# Editing an antibody Fv against the flagellar chaperone FliS

The target was the flagellar export chaperone FliS from Magnetococcales.

Target sequence: MSSQKAGALDAADLSPLEILIQLYEGAIRFLEQATEACEEGMVDEFKESLGRGQRIIEEFQRTLDFTQGSGVSNQLNDLYGFMLDNLAQAKLTHDVQYIQQVIKNLQILLDGWRGADTAQVEG

Starting Fv, numbered sequentially along each chain: VH: QVQLQESGPGLVKPSQTLSLTCSFSGFSTDTIEVLLGWIRQPSGKGLEWLAYIILEEVEIYNPSLKSRLTISKDTSKNQVSLKITSVTAADTAVYFCARLGDSDTGYWGQGTLVTVSS VL: DIQMTQSTSSLSASVGDRVTITCRASQRINGYLAWYQQKPGKAVKLLIYYASNLASGVPSRFSGSGSGTDYTLTISSLQQEDFATYFCQQNLRLPVTFGQGTKLEIK

The predicted pose of the binder on its target:
């Protein structure tokens, strides 16, 4: 079971895992847009795109399910916090390296969620 | 009470942009993100999913229509909107706003008929 | 894409009859299947979610079953208000897809 709480998404008509995958992909897309905007000196678009990616990661952290008694939720909480700290540094310094670190972390987690999704169907 | 009500133009000419608005109530809170979507049904035909918006940020489109669709949400008005560009007679349908899920709740509006005709 | 097939497009029955409506997915969907009821001029109503769970406010004469690729909706004793179109939906993967519907008509 994912440490991400399905209850935050229970109004949706997609499976919880498919919704999670879509949100990860959206976050990566916004952060890629922020990287481009920052590199092109488009400050307003940089701040807007960065903020949209940040909000998704904040929701991932807020919706973590600690009631499962698994250490995975604590590890994910710390990782999301690290990502948010990096985005705060990117906003302050305009150094895209911070955004790229968050994208890398999101992609690793996304690959894991995609693997779980495949196993769910094959089972 | 969860409620969804579609509003649309009724009649649209070919090649124009179709704009739809859904007003919703009974489920707009900061602690629960709303996943809202649009589904259509041409007369005598099956249902076709068009788009969802998740967390007010992530827009998801049916790939077959993606280039013509734009979904957006206005939280201050409790509204979600859909635009379809370059409409043809094939876009004539009843359009539903829906909050759909695999839980014990799933809500659709009454639907609004849009006819694309000269 | 996951294609949903309802092999029967219309079905005639009388009040009191037991009716079954079937739905087949083109690949395994692990129970991520919903059943809806549609009447003209009325909101579409969720009946069954996750293959077999009765949605809130739905009469107990409705039930769902199935696994893998094959799913059924059963109405144990048909009532006058049950004459409607019934369709299935998979919600495992995008694009979300629907069966073409089975219209239940009075005999």
């Amino acid at each position: 079971m994912s440490s991400q709480k399905a209850g935050a998404l229970d109004a949706a008509d997609l499976s919880p895992l498919e919704i999670l995958i879509q949100l990860y992909e959206g976050a990566i897309r916004f952060l890629e847009q922020a990287t481009e905007a920052c590199e092109e000196g488009m400050v307003d678009e940089f701040k807007e795109s960065l903020g949209r990616g940040q909000r998704i990661i904040e929701e991932f952290q807020r919706t973590l399910d600690f009631t499962q008694g698994s250490g995975v939720s604590n590890q994910l909480n710390d990782l999301y916090g690290f990502m948010l700290d990096n985005l705060a540094q990117a906003k302050l310094t305009h150094d895209v390296q911070y955004i790229q670190q968050v994208i890398k972390n999101l992609q690793i987690l996304l690959d894991g969620w995609r693997g779980a999704d495949t196993a769910q169907v094959e089972g | 009470q969860v409620q969804l009500q579609e509003s649309g133009p009724g009649l649209v000419k070919p090649s124009q942009t179709l704009s739809l608005t859904c007003s919703f109530s009974g489920f707009s809170t900061d602690t629960i993100e709303v996943l809202l979507g649009w589904i259509r049904q041409p007369s005598g035909k099956g249902l076709e999913w068009l788009a969802y918006i998740i967390l007010e940020e992530v827009e998801i489109y049916n790939p077959s229509l993606k280039s013509r669709l734009t979904i957006s949400k206005d939280t201050s008005k409790n509204q979600v909107s859909l635009k379809i560009t370059s409409v043809t007679a094939a876009d004539t349908a009843v359009y539903f706003c829906a909050r759909l899920g695999d839980s014990d709740t799933g809500y659709w509006g009454q639907g609004t008929l849009v006819t694309v005709s000269s | 894409d996951i294609q949903m097939t309802q092999s029967t497009s219309s079905l005639s029955a009388s009040v009191g009859d037991r009716v079954t409506i079937t739905c087949r997915a083109s690949q395994r969907i692990n129970g991520y299947l919903a059943w809806y009821q549609q009447k003209p001029g009325k909101a579409v109503k969720l009946l069954i979610y996750y293959a077999s769970n009765l949605a809130s406010g739905v009469p107990s004469r409705f039930s769902g079953s199935g696994s893998g690729t094959d799913y059924t909706l059963t109405i144990s004793s048909l009532q006058q208000e049950d004459f409607a179109t019934y369709f299935c939906q998979q919600n495992l993967r995008l694009p979300v897809t629907f069966g073409q519907g089975t219209k239940l008509e009075i005999k």

All structures and binding effects described here were predicted by computation, not measured.

## Heavy-chain I60V and light-chain Y32D

Predicted affinity fell sharply relative to the starting design. Heavy-chain Ile60 had rested against FliS Gln22, and light-chain Tyr32 against FliS Ser15 and Pro16. The mutant could not be placed reliably, but both replacements were smaller and probably offered less packing surface.

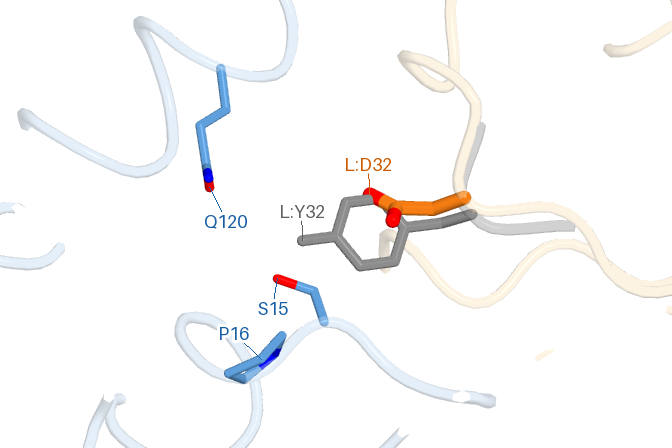
Light-chain Y32D near FliS Ser15, Pro16 and Gln120, with the old side chain gray, the new one orange and target residues blue. Here and below, any dashes link polar atoms that lie close in one sampled model; the description keeps to bonds found in a majority of the models.

## Light-chain N30H and L92N

This pair was predicted to impair binding. Light-chain His30 kept the hydrogen bond to the FliS Gln120 backbone and added packing there. Light-chain Asn92 kept its backbone bond to FliS Ser15 but lost leucine's contact with FliS Val121. That hydrophobic loss may have outweighed the contacts gained.

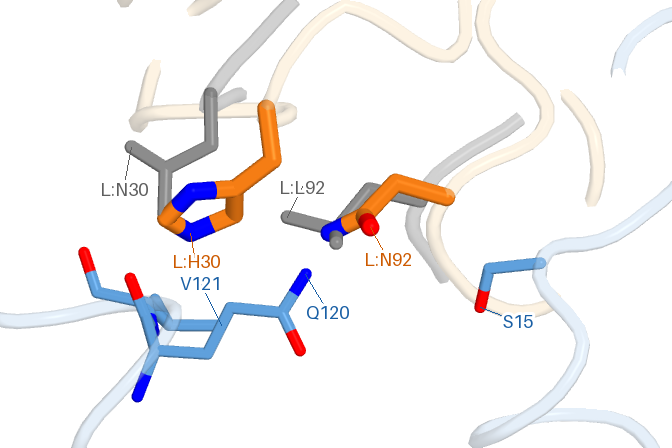
Light-chain L92N and N30H beside FliS Ser15, Gln120 and Val121.

## Heavy-chain V58L and I60N, light-chain L94K

The mutant came out far behind in the prediction. Heavy-chain Val58 had contacted FliS Leu23 and Gly26, while light-chain Leu94 had covered FliS Leu14, Glu18 and, with heavy-chain Ile60, Gln22. No dependable pose emerged; polar replacements may have suited this aliphatic packing poorly.

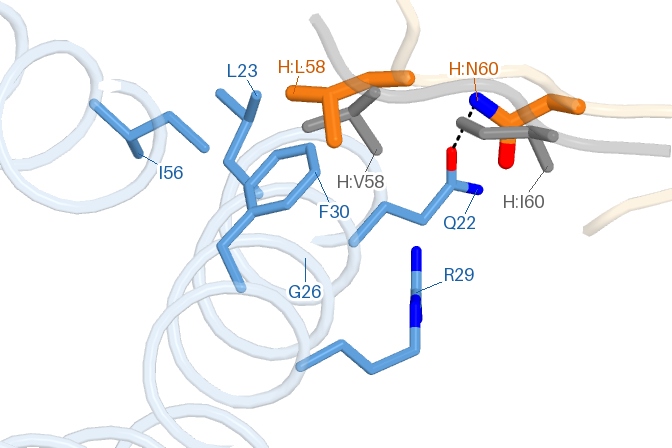
Heavy-chain V58L and I60N near FliS Gln22, Leu23 and Gly26.

## Light-chain R28Y and L92I

These edits were predicted to be neutral and were not kept. Light-chain Tyr28 reached FliS Gly123, where arginine had only grazed Val121. Light-chain Ile92 preserved the contacts with FliS Ser15 and Val121 and added Gln120, suggesting that another hydrophobic side chain could replace leucine.

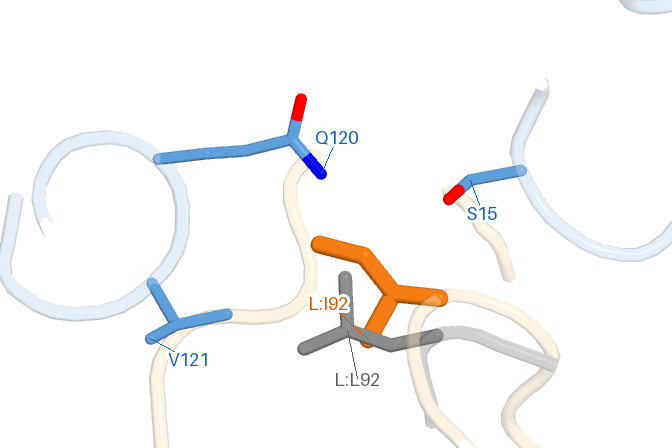
Light-chain L92I with FliS Ser15, Gln120 and Val121.

## Heavy-chain L100I and G101L, light-chain R28H

Predicted affinity decreased. Heavy-chain Leu100 had lain against FliS Asp13, with neighboring Gly101 just brushing FliS Ala11 and Asp13; light-chain Arg28 had been peripheral. The new contacts were uncertain, although replacing glycine with leucine could have crowded this target segment.

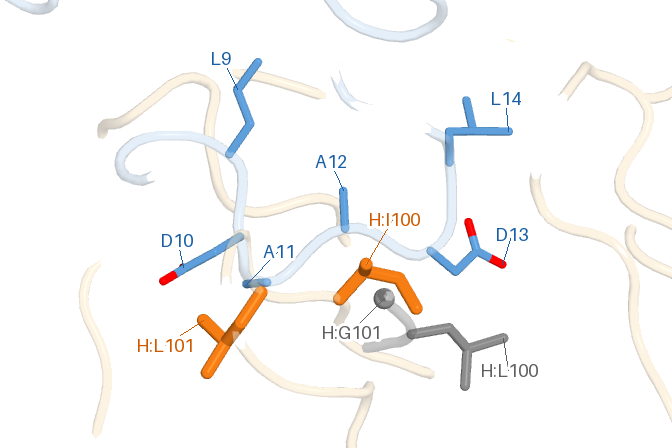
Heavy-chain G101L and L100I, overlaid on the earlier pose, along FliS Leu9 to Leu14.

## Heavy-chain R99M, G101L and S103Y

This combination was predicted to be strongly deleterious. In the heavy chain, Arg99 had made no lasting target contact, whereas Ser103 had touched FliS Asp10. Added bulk at positions 101 and 103 may have disturbed the binder loop, but there was no trustworthy pose to confirm it.

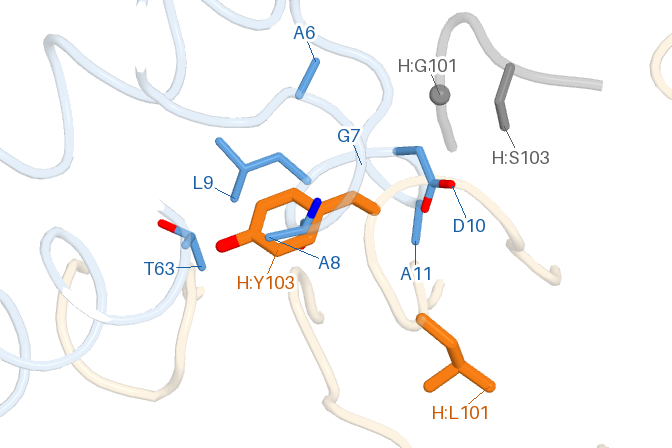
Heavy-chain S103Y and G101L, overlaid on the earlier pose, near FliS Ala6 to Ala11.

## Heavy-chain T31W and V58L

The prediction put this mutant behind the starting design. Heavy-chain Thr31 had scarcely reached FliS Arg62, while heavy-chain Val58 had sat against the target helix at Gly26. Either larger side chain might have fitted poorly, though the binding geometry remained unresolved.

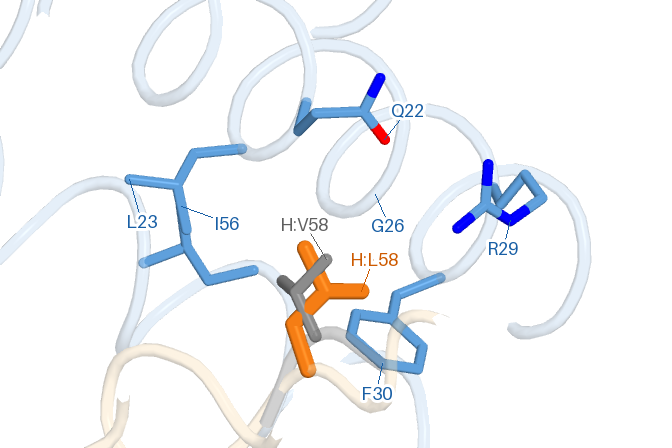
Heavy-chain V58L near FliS Leu23, Gly26 and Phe30.

## Heavy-chain L55D, E56D and V58Y

A large decrease in predicted affinity followed. Heavy-chain Leu55 had nestled among FliS Arg55, Ile56 and Glu59, while heavy-chain Glu56 had made little contact. Without a reliable pose, the explanation was an inference: aspartate at binder position 55 would remove hydrophobic packing and put negative charge near FliS Glu59, and tyrosine could crowd the helix.

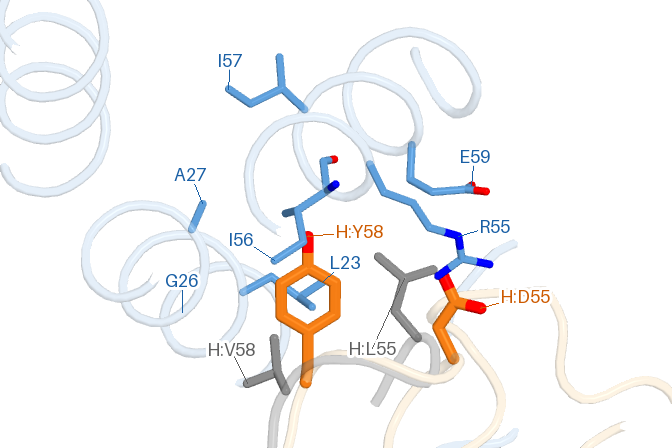
Heavy-chain V58Y and L55D, overlaid on the earlier pose, near FliS Gly26, Arg55, Ile56 and Glu59.

## Heavy-chain I60Y and L100K, light-chain Y32N

These edits were predicted to impair binding severely. The original residues had contacted FliS Gln22, Asp13 and the Ser15–Pro16 pair, respectively, and the mutant's placement was uncertain. Any attraction between lysine and FliS Asp13 apparently failed to offset the altered packing.

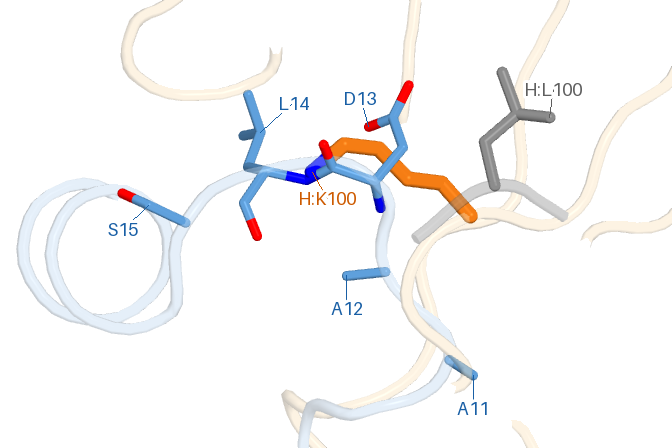
Heavy-chain L100K, overlaid on the earlier pose, beside FliS Ala11 to Ser15.

## Heavy-chain R99I, light-chain R28M and Y32H

Predicted affinity dropped steeply, leaving the start as the best design so far. Of the replaced residues, only light-chain Tyr32 had made substantial target contact. Histidine's smaller ring may have covered FliS Ser15 and Pro16 less well, but no clear pose emerged, and losing heavy-chain Arg99 could also have reshaped its loop.

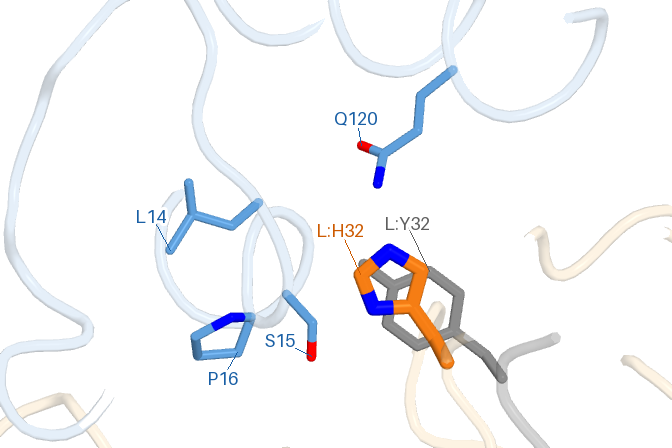
Light-chain Y32H near FliS Ser15, Pro16 and Gln120.

## Heavy-chain E33F and light-chain N91H

This pair was predicted to improve binding, and both edits were carried forward. Heavy-chain Glu33 had only skimmed FliS Ala8; in a shifted pose, phenylalanine lightly touched FliS Pro16, Ile19 and Leu20, a nonpolar patch plausibly better suited to a ring than a charge. Light-chain His91 kept asparagine's hydrogen bonds to the backbones of FliS Asp13 and Ser15 and added packing against Ala12.

Elsewhere, heavy-chain Asp30, Leu100 and Thr105 gained contacts with FliS Arg62, Leu14 and Asp10, respectively. Neither edit could be credited alone.

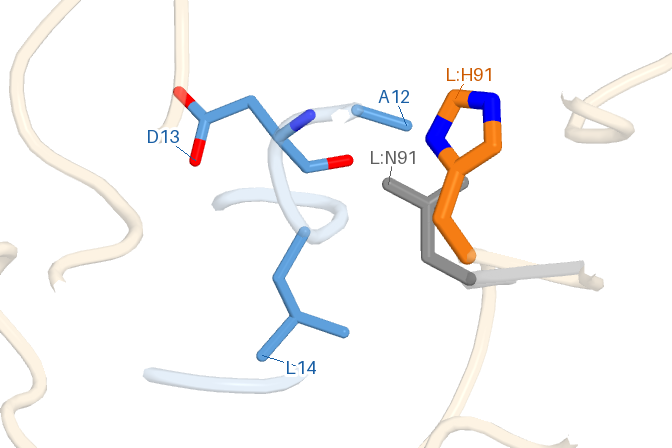
Light-chain N91H with FliS Ala12, Asp13 and Leu14.

## Heavy-chain I60L and G106S, light-chain N30S

The mutant came out level with the best design so far in the prediction and was set aside. Heavy-chain Leu60 still met FliS Gln22, but heavy-chain Ser106 lost glycine's backbone bond to FliS Ala11. Light-chain Ser30 kept the hydrogen bond to FliS Gln120 while giving up packing there and at Val121. The pose shifted, and new contacts, including a salt bridge from heavy-chain Asp30 to FliS Arg55, may have balanced the losses.

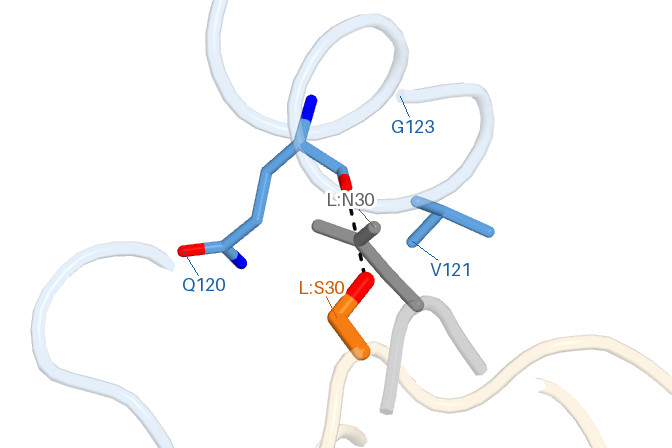
Light-chain N30S beside FliS Gln120, Val121 and Gly123.

## Heavy-chain L35M, E57P and D102S

Together these were predicted to be deleterious. Heavy-chain Met35 traded FliS Ile19 for Leu14, and heavy-chain Ser102 met FliS Pro16, where aspartate had grazed Asp13. Heavy-chain Pro57 lay against FliS Phe30 and Arg52 but lost glutamate's salt bridges to Arg52 and Arg55 and its backbone bond to Arg52. Losing that charge pairing was a plausible cause.

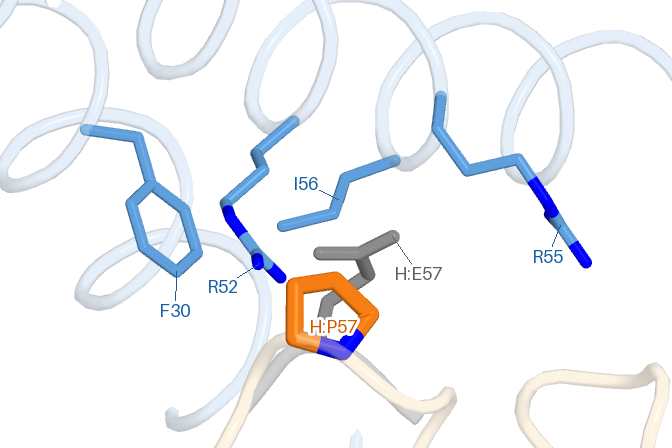
Heavy-chain E57P among FliS Phe30, Arg52, Arg55 and Ile56.

## Heavy-chain L35Y and L100G, light-chain A55Q

Predicted affinity increased, and all three edits were kept. Heavy-chain Tyr35 retained leucine's contact with FliS Ile19, added packing against Leu14, and hydrogen-bonded to Asp13 and the Leu14 backbone. Its ring and hydroxyl seemed well matched to this partly nonpolar, partly polar surface.

Heavy-chain Gly100 gave up contact with FliS Leu14, perhaps making room for the tyrosine. Light-chain Gln55 packed against and hydrogen-bonded to FliS Asp10, where alanine had made no steady contact. The individual contributions were not isolated.

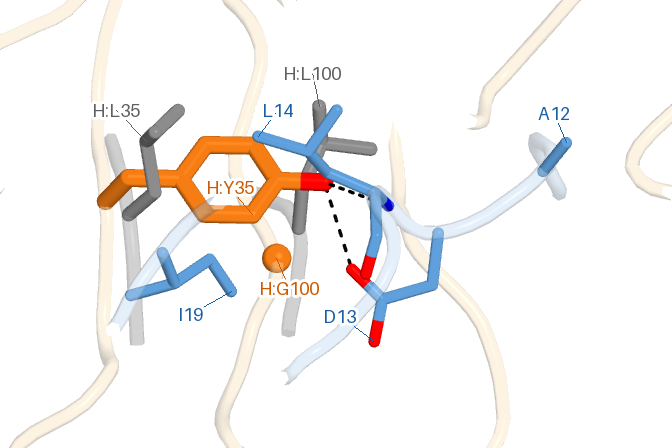
Heavy-chain L35Y and L100G near FliS Ala12, Asp13, Leu14 and Ile19.

## The resulting design and what FliS favored

The best design overall combined heavy-chain E33F, L35Y and L100G with light-chain A55Q and N91H, and came out far ahead of the start in the prediction.

Final sequence: VH: QVQLQESGPGLVKPSQTLSLTCSFSGFSTDTIFVYLGWIRQPSGKGLEWLAYIILEEVEIYNPSLKSRLTISKDTSKNQVSLKITSVTAADTAVYFCARGGDSDTGYWGQGTLVTVSS VL: DIQMTQSTSSLSASVGDRVTITCRASQRINGYLAWYQQKPGKAVKLLIYYASNLQSGVPSRFSGSGSGTDYTLTISSLQQEDFATYFCQQHLRLPVTFGQGTKLEIK

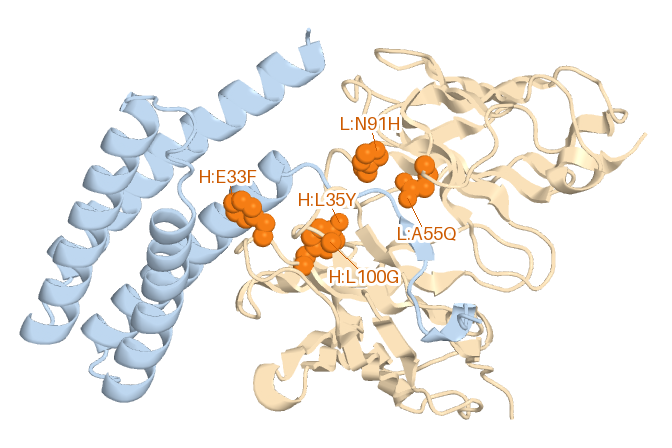
The whole final complex, with FliS pale blue, the binder pale orange and side chains differing from the start as orange spheres.

Along FliS Leu9 to Ser15, the predictions favored side chains that combined packing with hydrogen bonding: heavy-chain Tyr35, accompanied by a small Gly100, and light-chain Gln55 and His91. Heavy-chain Gly106 and Trp108 paired with the backbone of this segment.

Against the target helices, they favored hydrophobic residues at heavy-chain positions 32, 33, 54, 55, 58 and 60 and light-chain position 94, with acidic heavy-chain Glu57 facing FliS Arg52 and Arg55. Near the target's C-terminus, light-chain Leu92 covered FliS Val121, and light-chain Arg93 paired with FliS Asp117.

Mutants fared worse in the predictions when they replaced light-chain Tyr32, enlarged heavy-chain Val58 or Gly101, removed the charge of heavy-chain Glu57, or put polar residues at heavy-chain positions 55 and 60 or light-chain positions 92 and 94. Because every mutant combined edits, these position-by-position preferences remained inferences.